# A nanobody against a HicA family toxin

Target, a type II toxin-antitoxin HicA family toxin from a Cloacimonadota bacterium: MSKKEKLLKKLRNNSINASELRTLLGKCGWLKDRTKGSHEQWYCDKLRYTLATHDNDLKLYVIKDFIEFLKGE

Starting nanobody: QVQLVETGGGLVQAGGSLRLSCAASGSTSSLYGGGWFRQAPGKEREFVATISFRGGSTYYADSVKGRFTISRDNGKNMVYLQMHSLKPEDTAIYYCAAGYNINRISESDYDYWGQGTQVTVSS

Here is the predicted structure of the unmutated complex.
Amino acid sequence: MSKKEKLLKKLRNNSINASELRTLLGKCGWLKDRTKGSHEQWYCDKLRYTLATHDNDLKLYVIKDFIEFLKGE
Amino acid sequence: QVQLVETGGGLVQAGGSLRLSCAASGSTSSLYGGGWFRQAPGKEREFVATISFRGGSTYYADSVKGRFTISRDNGKNMVYLQMHSLKPEDTAIYYCAAGYNINRISESDYDYWGQGTQVTVSS
Repeated sequence: MSKKEKLLKKLRNNSINASELRTLLGKCGWLKDRTKGSHEQWYCDKLRYTLATHDNDLKLYVIKDFIEFLKGE
Repeated sequence: QVQLVETGGGLVQAGGSLRLSCAASGSTSSLYGGGWFRQAPGKEREFVATISFRGGSTYYADSVKGRFTISRDNGKNMVYLQMHSLKPEDTAIYYCAAGYNINRISESDYDYWGQGTQVTVSS
């Protein structure tokens, strides 16, 4: 099982953390802007995701949104 | 170019119910989510609720959980906030917001804002 597939499994099981999500987004072709203060910005087309640099926990609604968005990966 | 207009505000007694509506017009097809914020007199504007337009996921401020429900009419560019068990502490101007950020809990996560609608809860 690839690293990407392992991370997708963690996402679908609601067990992914912010560090793992960053890795997954990179493998899914999302791009990161330079970190701006205490936050970093990821993007894919018009969509953005803003992430606090000091928090490794993800709120459940964020995980649910990425499950839906990354469904075809 | 998206315009948001809130309706449904008013005066209501404590324990009562009220439903706010937010109509979106313009280039709305690529919006990712919508939300509600509120600002009480003398306080900073605070997050209330958010909904994703893609999968319907929701998130609520702790102060409104179990009393407020955010929903969307997918075909009509409408976002709703159904409020039950209203308290005097819910008195505020309520703002609708929409945007493209998956993180949907801070003011800076939103790209478009309505002008607000007043909700006043009397004891």

The site spans a target strand (Leu47 to Thr50), a helical face (Tyr61, Lys64, Asp65, Phe66, Glu68, Phe69) and the loop residues Trp30 and Lys46. The nanobody's CDR3 pairs with the strand through backbone hydrogen bonds, while CDR1 and CDR2 reach the helix. Numbering is sequential along each chain, not an antibody scheme. All structures and effects here are a model's predictions, plausible but untested.

Mutations are always in the nanobody, and each variant is compared with the working design, the best so far.

## Across the strand and helix

The first variant combines Y32A, N101S and I105L. Tyr32 touches target Leu47 and hydrogen-bonds to Asp65, Asn101 bonds to target Thr50, and Ile105 rests on target Tyr61. It is more likely to bind, by the model, and becomes the working design. The bonds from 32 and 101 disappear, but Ser52 and Asn103 take over those target partners, and Leu105 adds target Lys59. No single mutation can be credited.

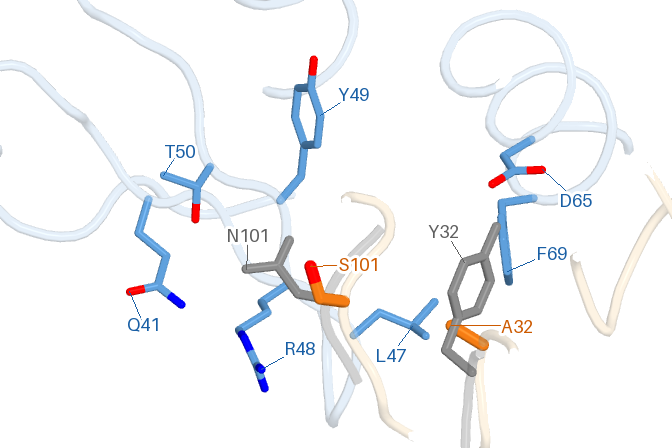
N101S and Y32A near target Arg48, Thr50 and Asp65, with old side chains gray, new ones orange and the target blue. Here and below, any dashes link polar atoms that lie close in one sampled model; a bond that most other predictions lack is treated as absent in the text.

Next come S52R, Y100W and L105V. Ser52 bonds to target Asp65, Tyr100 lies against target Lys46, and Leu105 contacts target Lys59 and Tyr61. The set is expected to hurt badly. Trp100 keeps its contacts, but Val105 only grazes Tyr61, and both Arg52 and Ser57 lack the former bonds to Asp65, suggesting a loosened helix side.

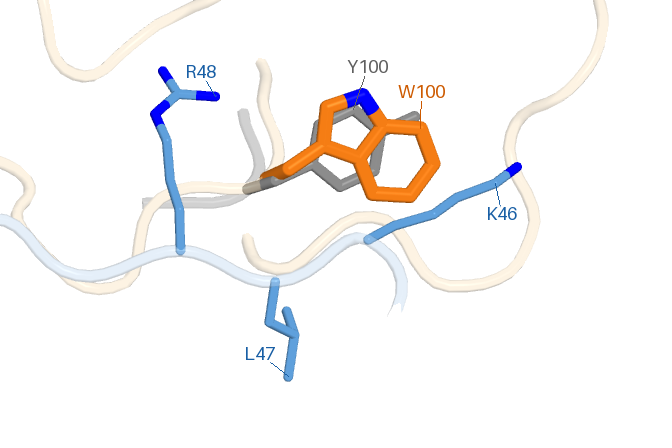
Y100W beside target Lys46, Leu47 and Arg48.

S30Q, A32M and S101A replace two residues that skim target Leu47 and one that touches target Arg48. Binding is much less likely, by the model. Gln30 bonds to target Asp45 and Met32 meets target Leu47 and Asp65, yet Arg54 leaves target Glu68 and Phe69. A bulkier CDR1 may displace CDR2.

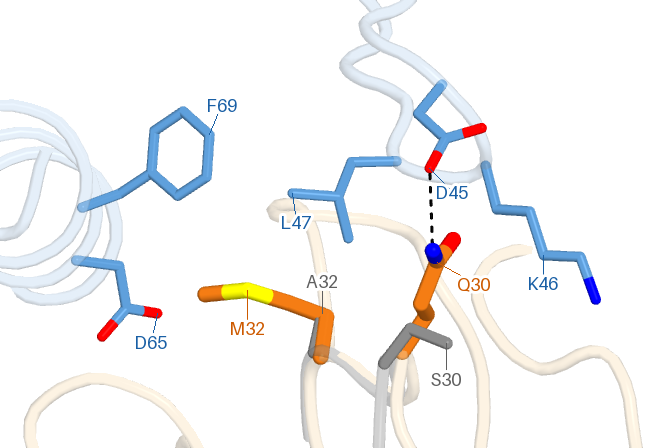
S30Q and A32M near target Asp45, Leu47 and Asp65.

S57E, S101M and L105Y enlarge residues touching target Lys64 and Asp65, Arg48, and Lys59 and Tyr61, respectively. They are expected to hurt greatly, and the model cannot place the nanobody reliably. Glu57 may repel Asp65, though either other mutation could be responsible.

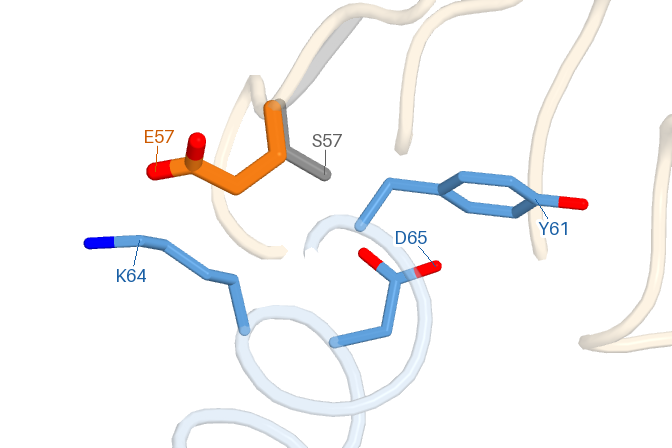
S57E near target Tyr61, Lys64 and Asp65.

## Along the target strand

Y100F removes the hydroxyl from a residue that lies against target Lys46 and pairs backbones with Arg48. The variant is about as likely to bind, by the model, so Tyr100 stays. Both contacts survive, suggesting the hydroxyl contributes little.

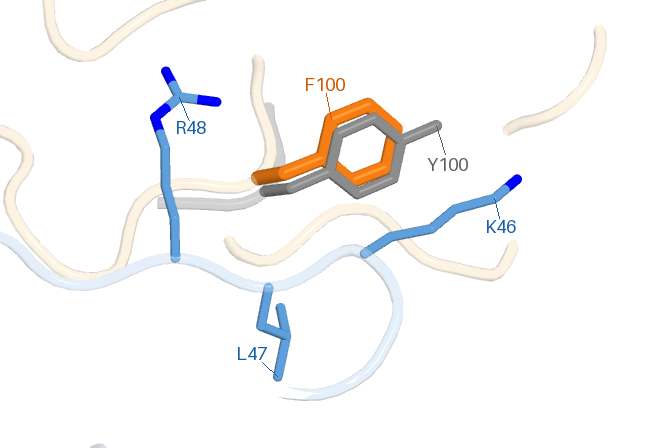
Y100F beside target Lys46 and Arg48.

Y100L joins N103H and D109E. Asn103 sits against target Tyr49 and bonds to the Thr50 backbone, while Asp109 brushes target Arg48. This variant is far less likely to bind, by the model, with no dependable arrangement emerging. Changing both 100 and 103 may unseat CDR3.

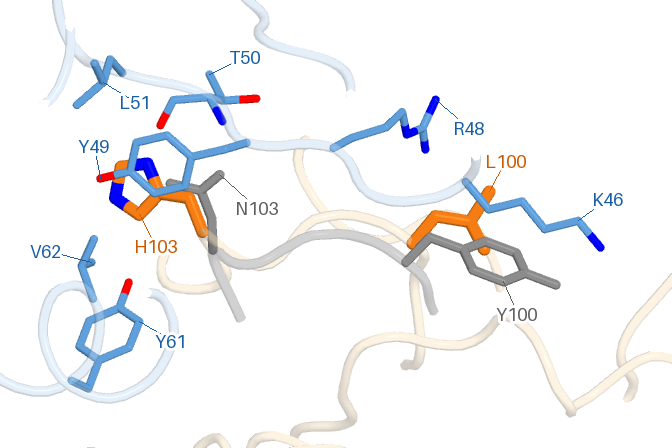
N103H and Y100L near target Lys46, Tyr49 and Thr50.

Y100T, S101A and N103W alter three residues lining the target strand from Lys46 to Thr50. Together they are expected to do major harm. Placement is again uncertain, so crowding by tryptophan is only a guess.

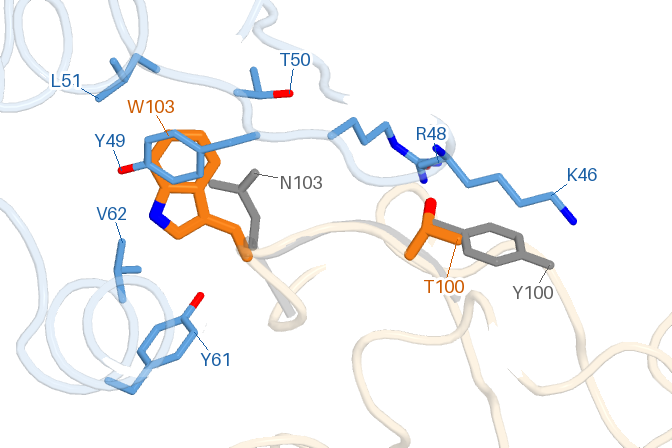
N103W and Y100T overlaid on the working design's pose, near target Lys46, Tyr49 and Thr50.

## CDR3 against the target's aromatic residues

R104G removes a side chain that lies on target Tyr61 and forms a salt bridge with Asp65. This alone is expected to hurt severely. Gly104 makes no lasting contact, and CDR2 loses contacts with target Lys64, Asp65 and Glu68. Arginine probably anchors this side, and glycine may also slacken the loop.

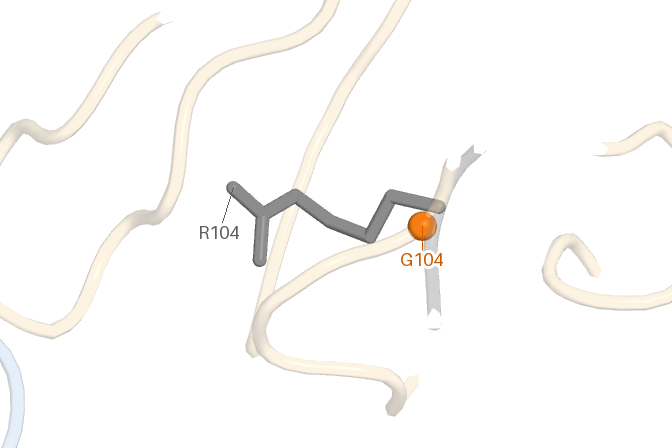
R104G, with the old nanobody overlaid on the new pose and no target residue near enough to draw.

Y100H, L105N and S108F change residues touching target Lys46, Lys59 and Tyr61, and (faintly) Arg48, respectively. The result is less likely to bind, by the model. His100 keeps its backbone pairing but loses Lys46, Asn105 hydrogen-bonds to Tyr61, and Phe108 stays peripheral. The new polar bonds apparently fail to offset the lost nonpolar contact.

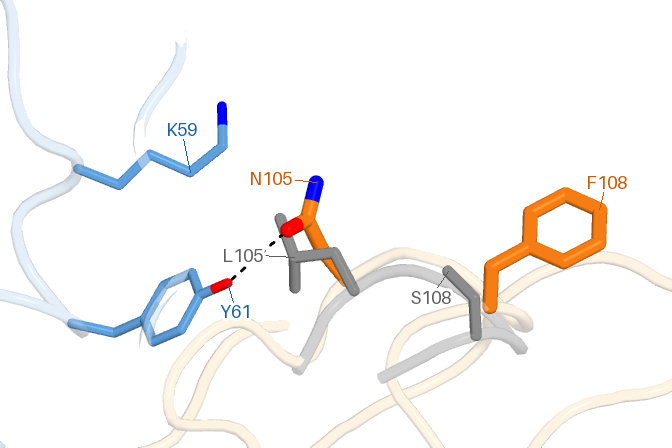
L105N and S108F, with target Lys59 and Tyr61.

I102M alters the residue nestled among target Tyr49, Asp65, Phe66 and Phe69. It is expected to make little difference and is not kept. Methionine trades Phe69 for target Trp30, so this pocket seems to accept different hydrophobic shapes.

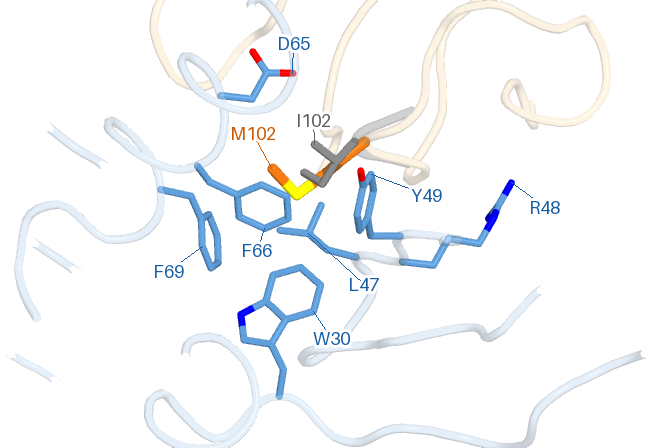
I102M among target Trp30, Tyr49, Phe66 and Phe69.

N103I swaps out the amide that touches target Tyr49 and bonds to the Thr50 backbone. By the model, binding becomes far less likely. Isoleucine retains only Tyr49 and has no polar side-chain atom to supply the bond.

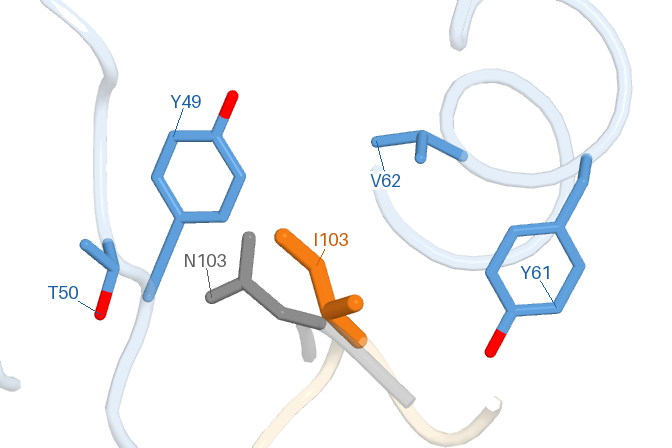
N103I beside target Tyr49 and Thr50.

## The helical face and its neighbors

S30R, S52D and R54K change a serine skimming target Lys46, a serine bonded to target Asp65, and an arginine lying on target Glu68 and Phe69. The combination is expected to hurt. Arg30 gains a salt bridge with target Asp45 and Lys54 keeps its contacts, but Asp52 sits close to Asp65, where repulsion plausibly outweighs the gain.

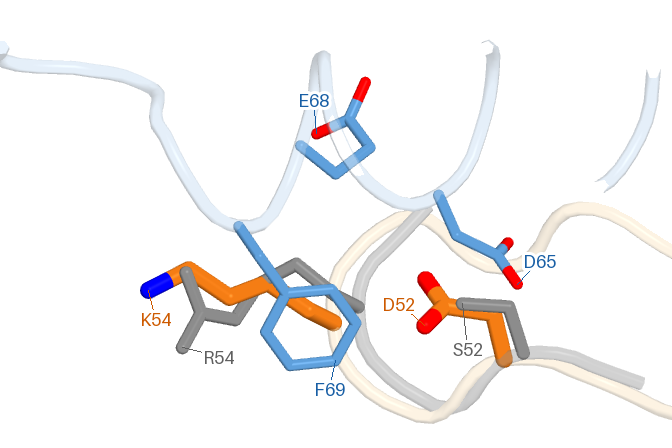
R54K and S52D facing target Asp65, Glu68 and Phe69.

R54T, Y100K and S101Q affect contacts with target Glu68 and Phe69, Lys46, and Arg48, respectively. The variant is much less likely to bind, by the model, which finds no trustworthy placement. Lys100 could be repelled by the basic target residues nearby, but the cause is unresolved.

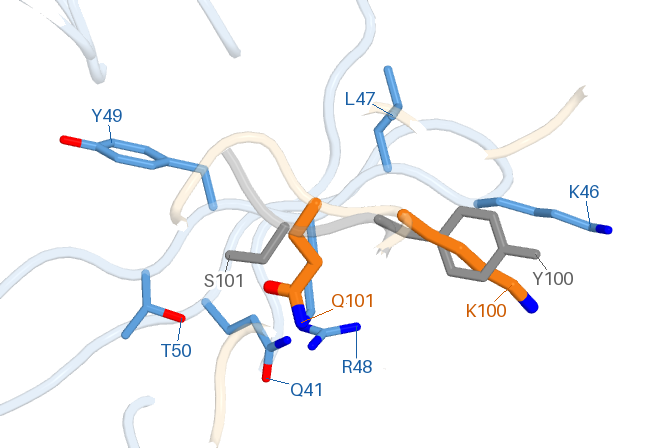
Y100K and S101Q overlaid on the working design's pose, near target Lys46 and Arg48.

L105W enlarges the residue touching target Lys59 and Tyr61, and is expected to hurt. Tryptophan hydrogen-bonds to Tyr61 but loses Lys59, while Ser57 lets go of target Lys64 and Asp65. The large ring may shift the nanobody on the helix.

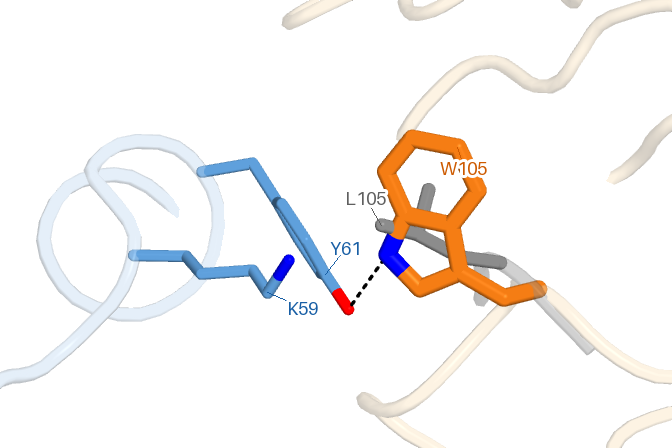
L105W near target Lys59 and Tyr61.

N103D puts a charge on the residue against target Tyr49 and Thr50, with little change of shape. The expected harm is large. The bond to the Thr50 backbone persists, but Ser52 and Ile102 lose target Asp65. That bond is evidently insufficient, and a partly buried charge may be costly.

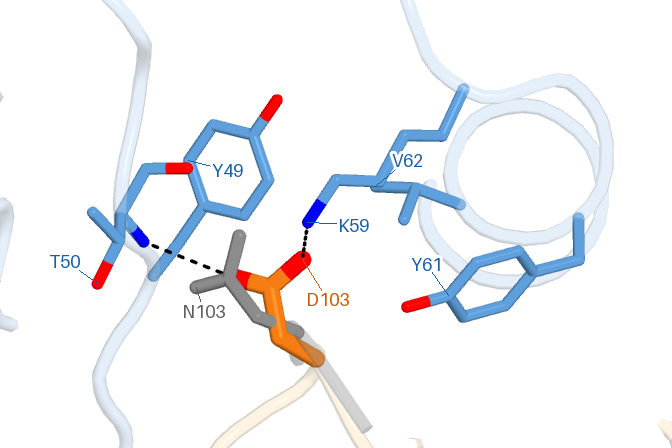
N103D near target Tyr49, Thr50 and Tyr61.

R54E, L105I and Y110R replace residues on target Glu68 and Phe69, on Lys59 and Tyr61, and at the fringe of Arg48, respectively. Binding is far less likely, by the model. Ile105 keeps only Tyr61, Arg110 finds no steady partner, and Glu54 remains against Glu68, probably an unfavorable pairing of charges.

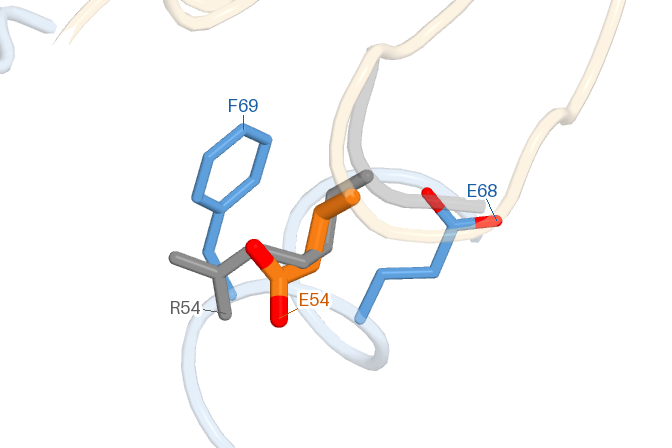
R54E facing target Glu68 and Phe69.

## The pocket and CDR1

A32Y restores the original tyrosine, alongside S57L and I102F. Ala32 skims target Leu47 and Phe69, Ser57 touches target Lys64 and bonds to Asp65, and Ile102 occupies the aromatic pocket. The set is expected to help and becomes the working design. Phe102 adds target Trp30 and Leu47 to its contacts, Leu57 lies across Lys64 and Asp65, and Tyr32 bonds to Asp65 as the serine bonds disappear. Fuller packing is a likely reason, though the individual contributions are unknown.

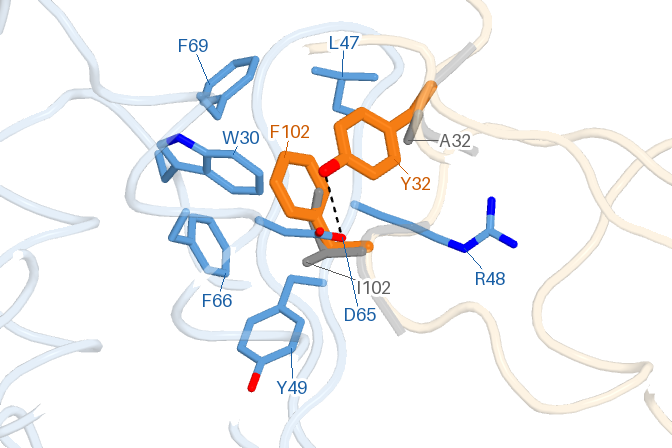
I102F and A32Y amid target Trp30, Tyr49, Asp65, Phe66 and Phe69.

G33S changes a CDR1 residue with no stable target contact. It is more likely to bind, by the model, and is kept. Ser33 also stays off the target, but Tyr32 gains target Leu47 and Arg54 bonds to the backbone of target Phe69. Serine may help indirectly by steadying the loop.

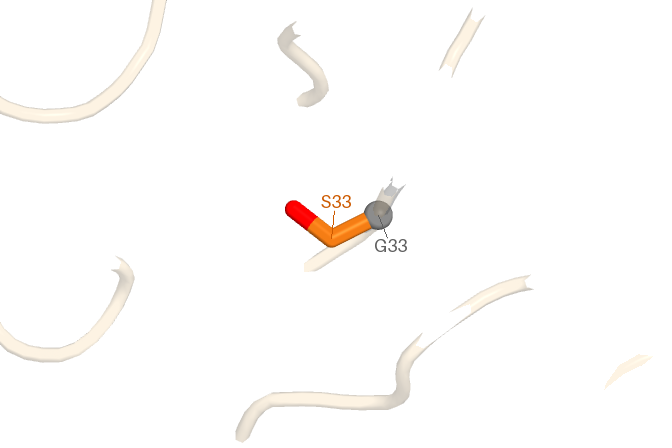
G33S, with no target residue near enough to draw.

## What the target wants

The best design carries G33S, S57L, N101S, I102F and I105L. By the model, it is far more likely to bind than the start, and its interface is confidently predicted.

Final nanobody: QVQLVETGGGLVQAGGSLRLSCAASGSTSSLYSGGWFRQAPGKEREFVATISFRGGLTYYADSVKGRFTISRDNGKNMVYLQMHSLKPEDTAIYYCAAGYSFNRLSESDYDYWGQGTQVTVSS

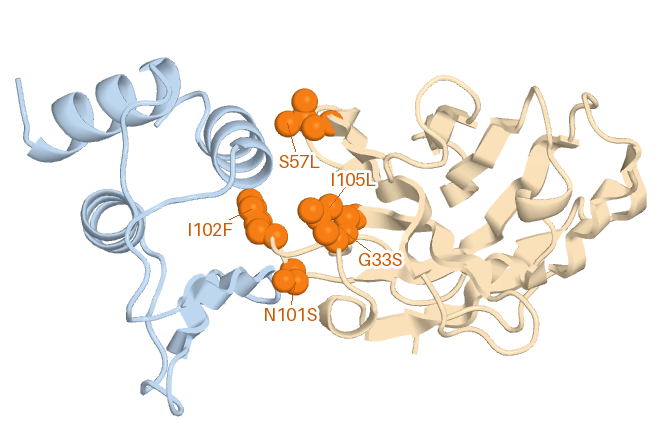
The final complex, with the target pale blue, the nanobody pale orange and changed side chains as orange spheres.

The predictions favor a CDR3 paired with the backbone of target Arg48, with tyrosine or phenylalanine at 100 and a hydrophobic residue at 102 filling the pocket around target Tyr49, Phe66 and Phe69. They favor neutral Asn103 at target Thr50, Arg104 bridging to target Asp65, and leucine over tryptophan at 105 against target Tyr61. Ser33 helps without direct contact. Tyr32, Arg54, Leu57 and Ser101 complete the preferred interface, though none is tested alone.

The clearest things to avoid are removing Arg104 and putting isoleucine or aspartate at 103. Acidic residues at 52, 54 or 57, facing target Asp65 and Glu68, also look unfavorable, although that evidence comes only from combined mutations.